# Shaping a minibinder for a MarR family regulator

The target is a MarR family DNA-binding transcriptional regulator from Rhodanobacter glycinis.

Target sequence: MNNTRLNEELIDCLFAIRIQIHTELKELARDAGLTDTQTDVLWRLSREAEMTARRLAELLQCDASTATSMIDRLEKRGLVRRIPHPSDRRAKLIQLTPAGCELRDRVIRHTSAHSPFVRLDRPRRLQLHALLRDVVDGTTTEGETSPGSNNHAKGPR

Starting binder: MSEEERELTYSLNQDVLSIFAFLMAYRRRGGGKPMTEEEREQFIRLLSFMAEDLKKLIEVIEKEEEEQ

This is the structural model for those sequences.
Amino acid sequence: MNNTRLNEELIDCLFAIRIQIHTELKELARDAGLTDTQTDVLWRLSREAEMTARRLAELLQCDASTATSMIDRLEKRGLVRRIPHPSDRRAKLIQLTPAGCELRDRVIRHTSAHSPFVRLDRPRRLQLHALLRDVVDGTTTEGETSPGSNNHAKGPR
Amino acid sequence: MSEEERELTYSLNQDVLSIFAFLMAYRRRGGGKPMTEEEREQFIRLLSFMAEDLKKLIEVIEKEEEEQ
């Protein structure tokens, strides 16, 4: 197998994994009348104590008006609420309501149970982690020219 | 599956979706051009998030197995 064919197969694998994850999210979001991005917002709100619309726009890589519109829709659904920022009267914090928490928990339970990653046993998860570190650190992961005398194992950097 | 394991598995799923979204945006911008330094740094950061989530997930599972 040449490198061009291998790269095509790797891209196909990424597509397949994305499709599986997205399909599970879509089914739950559709039943709740939410987009995939809105379900991600519910999760992010539970992980960050001082979430503002500006911070959310940064996390979602969208403009402020888009984040505000998404928050407005969730608020109309009773899933989030705006409260005064404790130290900045001009800002509002965005919080999950009890209904928002319940929906977020349902999404997490379903999509985690159906994640493609639960099918990997421990040795394969360790392999995946090592490969990701190699890419992040710039080390080749192919078997074609694995340098045994490379500059190696990064020291603590 | 514990709550900690669920949260990390969900985070891992989102890491994959974020990486894919980045690659699609890069290709739409004109994927014939090389990644800028800023784009390359963002790509590496996204992969680092995935690697960190996977490491934490492995550690959580090992801890829970030892408690049994």

All structures and binding outcomes here are computed, not measured.

## Round 1: E62D

Does E62D make this a better binder? Yes, the prediction improves greatly. The starting design cannot be placed reliably on the target, whereas the variant settles with D62, in its second helix, forming a salt bridge to target R122. An acid suits arginine, but both side chains are acids, so this contact alone does not explain the gain. The variant becomes the incumbent, the design that later substitutions build on.

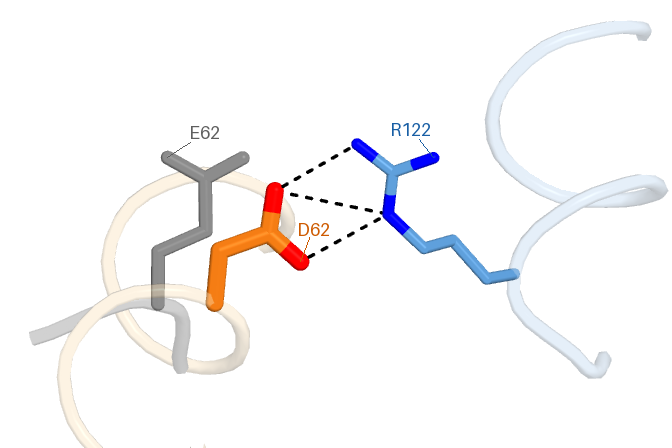
E62D beside target R122, with the old side chain gray, the new one orange and target residues blue. Throughout, dashed lines are the polar contacts of just the one model drawn; the text counts only contacts that most of the models share.

## Round 2: L12M/E37K/L47E

Does the L12M/E37K/L47E variant hold the target more tightly? Seemingly not; its predicted grip loosens sharply. The binder adopts another pose, losing the contacts of its L12 with target F117 and its L47 with target V135. Position 37 makes no lasting contact either way. A charge where leucine met valine is a plausible culprit, though the substitutions are not tested separately. The incumbent stays.

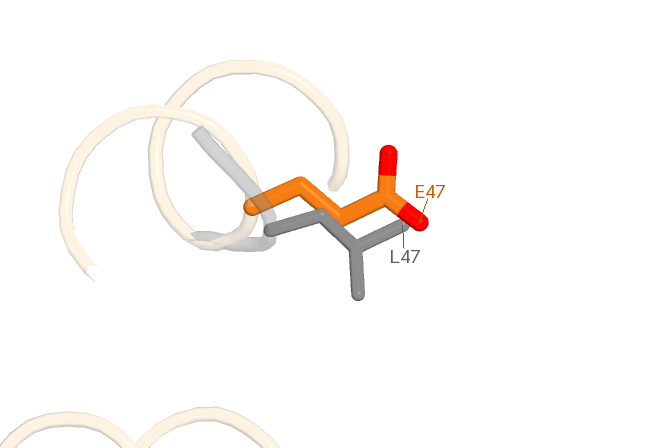
L47E, with the old binder overlaid on the new pose and no target residue near enough to draw.

## Round 3: F20T/R45Q/L54I

Suppose we can afford only variants that improve binding. Does F20T/R45Q/L54I qualify? It does; predicted binding goes up. In the binder's first helix, F20 lay against target F15 and R18. T20 keeps both, adds L14 and hydrogen-bonds to R18, which a phenylalanine side chain cannot do. Binder L17 gains a backbone hydrogen bond to that arginine, and binder L23 and M24 reach target F15.

In the second helix, I54 keeps leucine's contacts with target L128 and H129, Q45 gives up a faint touch on the target's tail, and S48 and K55 lose some packing. The richer network around target R18 may account for the gain, but all three substitutions enter the new incumbent together.

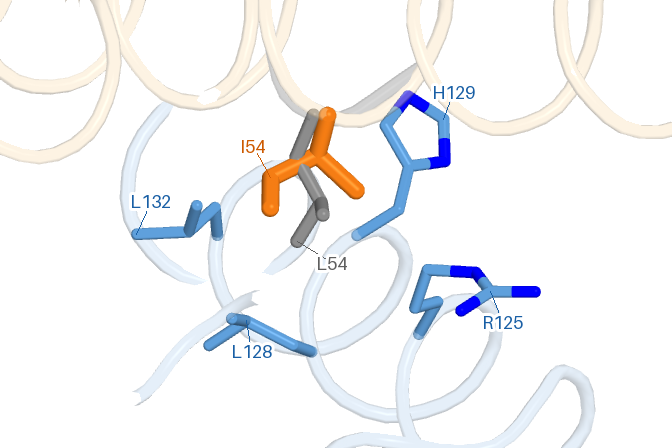
L54I among target R125, L128, H129 and L132.

## Round 4: L47K

Will L47K let the binder engage the target more strongly? No, far less strongly, according to the prediction. Binder L47 rested on target V135; lysine finds no stable partner, and the pose changes. This substitution stands alone, and it echoes the glutamate of round 2, suggesting that this nonpolar spot suits neither charge. L47 is kept.

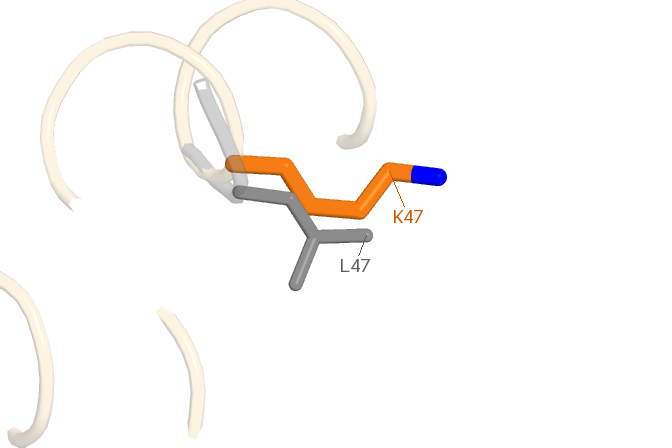
L47K, with the old binder superimposed on the new pose and no target residue within drawing range.

## Round 5: S11Q/A51I/D62E

What happens to binding with S11Q/A51I/D62E? It is predicted to weaken. Binder S11 sat against target W43, which Q11 only grazes. Binder A51 touched target L132, and the bulkier I51 adds H129, R133 and V136. The restored E62 still forms a salt bridge with target R122, so that bridge does not require aspartate. More contacts need not mean a better fit, and these do not reveal which substitution costs most. The incumbent stands.

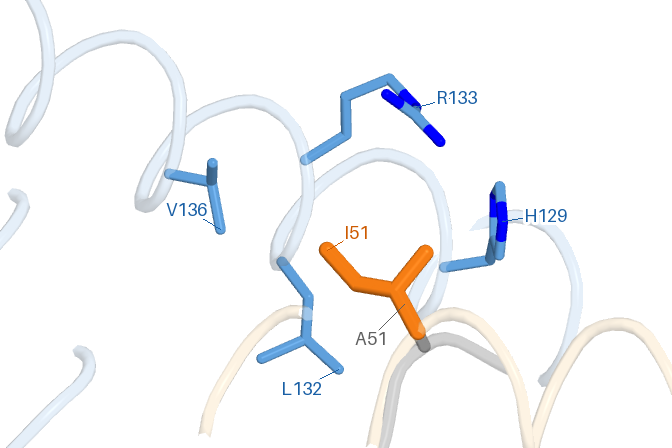
A51I with target H129, L132, R133 and V136.

## Round 6: S11T/L12Y/I54F

Does the binder do worse than the incumbent after S11T/L12Y/I54F? Yes, its predicted binding is much worse. Binder T11 only brushes target W43, while Y12 keeps leucine's contact with target F117. F54 adds target F117 and R125 to isoleucine's partners. The pose shifts, however, and the start of the binder loses its hold on target S112 and V118. Two new rings near F117 may crowd the interface. None of the three is kept.

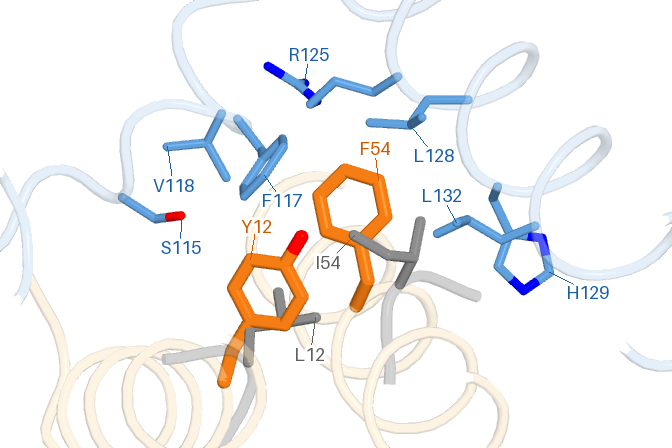
I54F and L12Y near target F117, R125, L128 and H129.

## Round 7: L47I

Does L47I make for a better binder? No, the prediction is essentially unchanged. Isoleucine keeps leucine's contact with target V135 and adds L132 and V136. Set beside the charged variants, this suggests that nonpolar character matters more at binder position 47 than exact shape. The incumbent keeps its leucine.

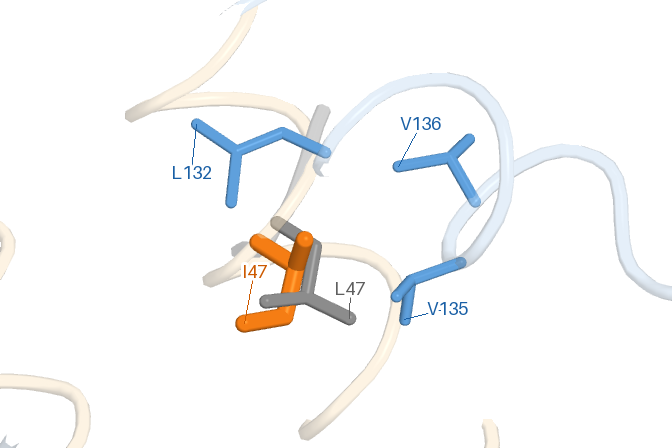
L47I against target L132, V135 and V136.

## Round 8: I19T

Does the I19T variant grip more tightly? Seemingly not; its predicted grip stays similar. Both side chains merely skim target L14, so this first-helix position probably has little to lose by turning polar. Binder M50 loses contact with target F117 at no evident cost. I19 stays.

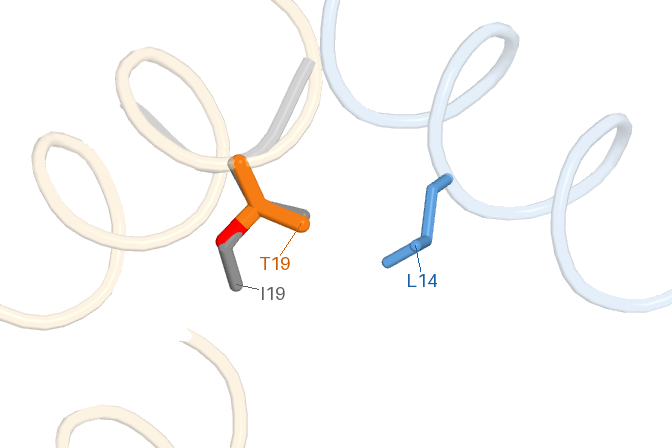
I19T beside target L14.

## Round 9: Q14M

If only improvements earn a place, does Q14M qualify? It doesn't; predicted binding is flat. Glutamine and methionine at binder position 14 both lie against target W43. They are similar in length, and the tryptophan ring apparently accepts either a polar or a nonpolar tip. The incumbent is unchanged.

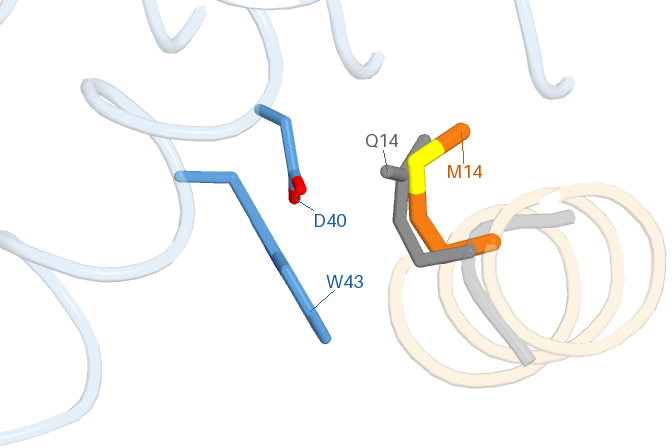
Q14M near target D40 and W43.

## Round 10: Y10F/S48A/I58V

Will Y10F/S48A/I58V let the binder engage more strongly? No, about as strongly in the prediction. Binder F10 meets the same target residues as tyrosine: W43, V107, I108 and T111. The ring therefore seems more important than its hydroxyl. Binder A48 settles on target V136, which serine only grazed, and V58 keeps isoleucine's contacts with target R125 and L126. These trims are tolerated together but not adopted.

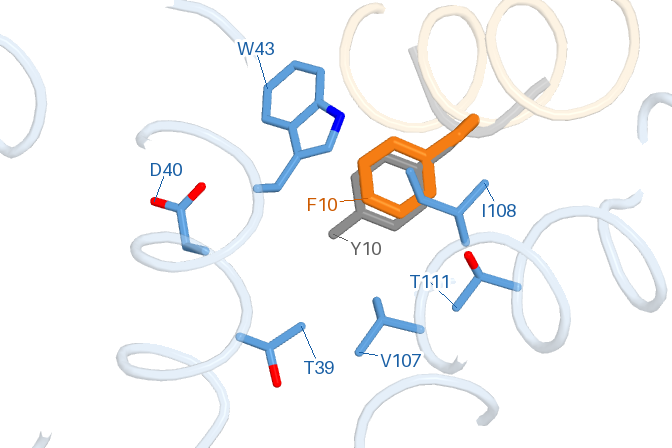
Y10F among target W43, V107, I108 and T111.

## Round 11: R6Q/L47E/M50Y

What happens if we go with R6Q/L47E/M50Y? Predicted binding gets much weaker. Binder Q6 loses arginine's contact with target R109 but stays on S112, adding a backbone hydrogen bond. In the second helix, E47 leaves target V135, and Y50 loses both of methionine's partners, target F117 and L132. The pose shifts, and binder A51 and I54 lose nonpolar contacts too. New first-helix contacts around target R122 evidently do not compensate. A charge at 47 is again a suspect, though Y50 may contribute. The incumbent remains.

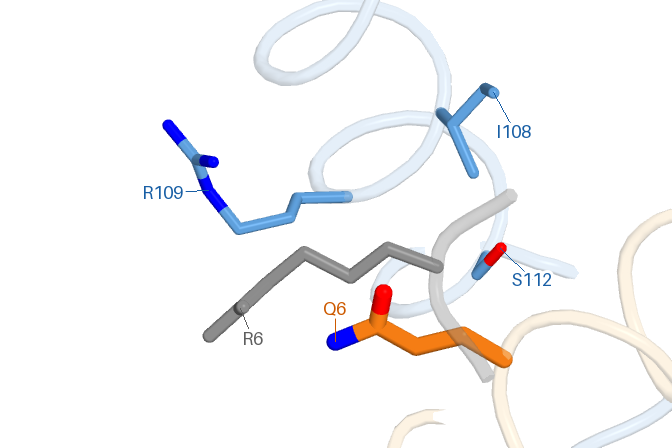
R6Q near target I108, R109 and S112.

## Round 12: S11V

Is the binder worse than the incumbent after S11V? No, it is predicted to bind about the same. Valine rests on target W43 as serine did, so the hydroxyl appears dispensable. Binder E7 gains a salt bridge to target R47, while binder Y10 loses target T111 and binder Q14 loses W43, changes that may cancel out. S11 is retained.

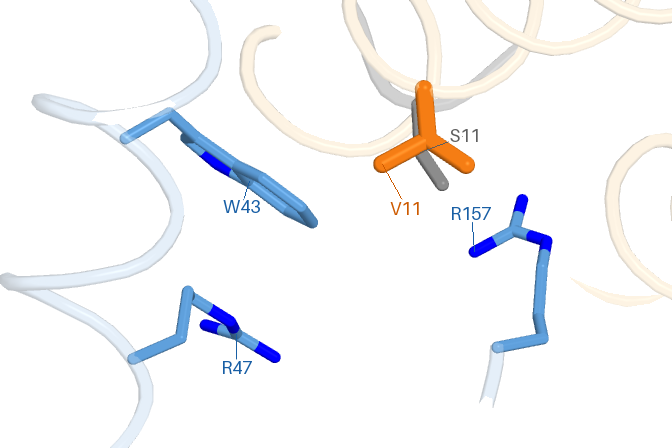
S11V with target W43 and R47.

## Round 13: T20M/R27F/A51N

Does T20M/R27F/A51N yield a better binder? No, a far worse one is predicted, with no dependable placement on the target. Methionine cannot supply the hydrogen bond from binder T20 to target R18, and N51 puts a polar amide where alanine met target L132. Binder R27 had only light contact with target I11 and F15. Without a trustworthy structure, the cause remains uncertain. The variant is dropped.

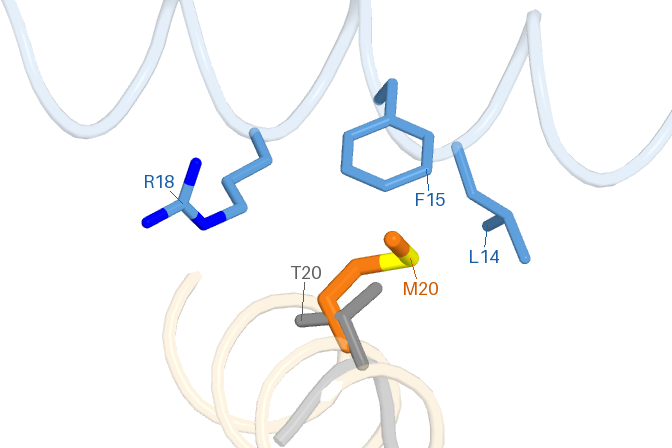
T20M with target L14, F15 and R18.

## Round 14: R6Q/E7D/L12F

Does the R6Q/E7D/L12F variant hold on more tightly? Seemingly not; its predicted grip loosens. Binder Q6 keeps target R109 and S112 and adds I108, but the shorter D7 loses glutamate's salt bridge to target R104. Binder F12 still meets target F117, while binder V16 and M50 lose that ring and L57 gains it. Either the missing bridge or this reshuffling could be responsible. The incumbent holds.

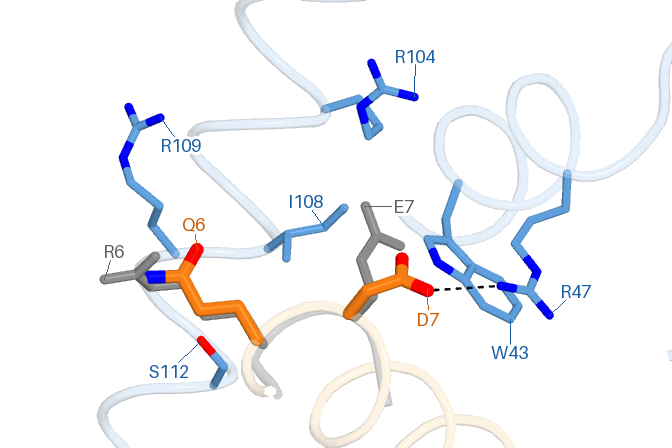
R6Q and E7D near target R104, I108, R109 and S112.

## Round 15: R40I/M50N/L57Y

With room only for gains, does R40I/M50N/L57Y qualify? It doesn't; predicted binding falls steeply, and no credible pose emerges. Binder R40 and L57 only brushed target T139 and R125, respectively, whereas M50 lay against target F117 and L132. A short, polar asparagine suits those nonpolar partners poorly, making it the likeliest cause, though not an isolated one. Nothing carries forward.

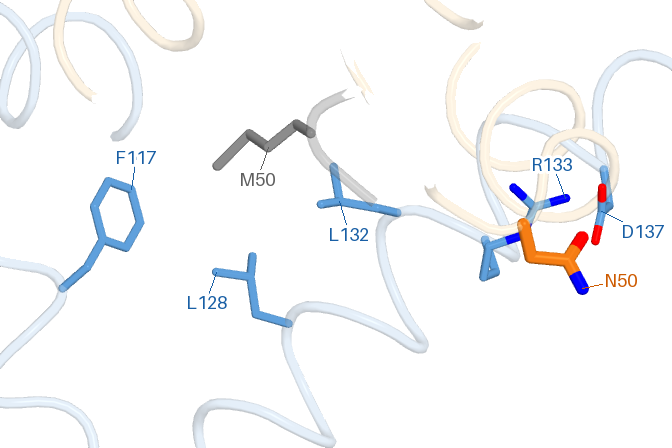
M50N, with the variant overlaid on the earlier design's pose, near target F117, L128 and L132.

## Round 16: M50W/I54A/K55R

Will M50W/I54A/K55R let the binder engage the target more strongly? No, much less strongly by prediction. Binder W50 keeps target F117 and L132 and reaches L14, and R55 meets target H129 more fully than lysine did. Binder A54 keeps H129 but loses target L128. Alanine may leave a gap, or tryptophan may be too bulky for its place. The incumbent stays.

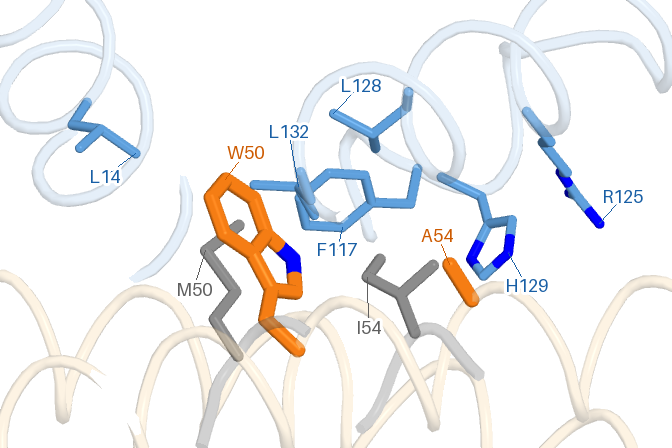
M50W and I54A among target L14, F117, L128, H129 and L132.

## Round 17: R6A/V16F/S48D

What happens to binding with R6A/V16F/S48D? It is predicted to improve. Binder F16 keeps valine's contacts with target I17, R18, I21 and F117 and extends to L14, plausibly filling this largely nonpolar patch better. Where binder S48 only skimmed target R133 and V136, D48 forms a salt bridge with the first and rests on the second.

Binder A6 trades arginine's packing against target R109 and S112 for a backbone hydrogen bond to S112, and binder Y10 gains one too. Removing a positive charge beside R109 may also help. No substitution can be credited alone, and all three carry forward.

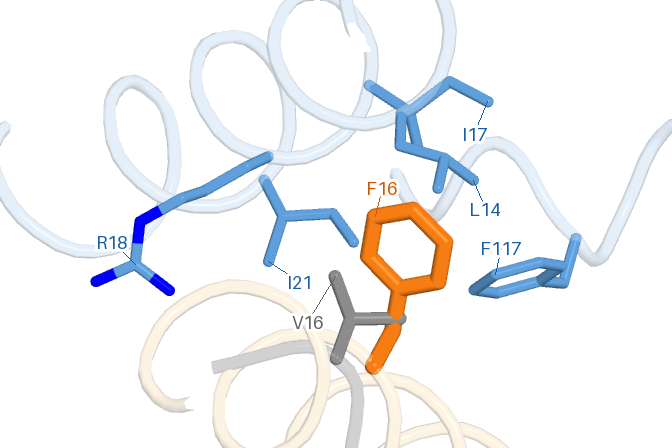
V16F among target L14, I17, R18, I21 and F117.

## What this target wants from a binder

The best design overall carries R6A/V16F/F20T/R45Q/S48D/L54I/E62D. It is predicted to bind far better than the start, with a confidently modelled interface.

Final binder: MSEEEAELTYSLNQDFLSITAFLMAYRRRGGGKPMTEEEREQFIQLLDFMAEDIKKLIEVIDKEEEEQ

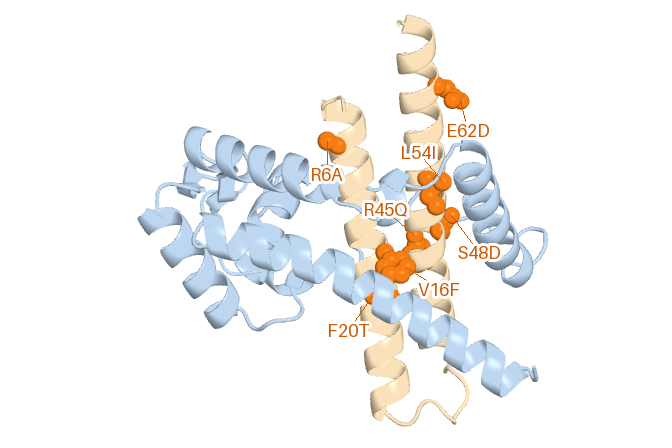
The final complex, with the target pale blue, the binder pale orange and side chains that differ from the start as orange spheres.

Along the binder's first helix, the predictions favor an aromatic ring at 10 against target W43, V107 and I108, leucine at 12 on target F117, and phenylalanine at 16 across target L14, I17 and I21. Threonine at 20 offers both packing and a hydrogen bond to target R18. Binder positions 11, 14 and 19 allow some latitude.

Along the second helix, they favor medium-sized nonpolar side chains: leucine or isoleucine at 47, methionine at 50 and isoleucine at 54, with a small alanine at 51. These face target F117, L128, L132 and V135. Around this core, binder acids meet target arginines: E7 with R104, D48 and E52 with R133, and D62 with R122.

The clearest thing to avoid is a charge at binder position 47. The predictions also disfavor polar or bulky replacements at 50 and 51, large size changes at 54, aromatic rings at 12 and a shorter acid at 7, although each of these appears only alongside other substitutions.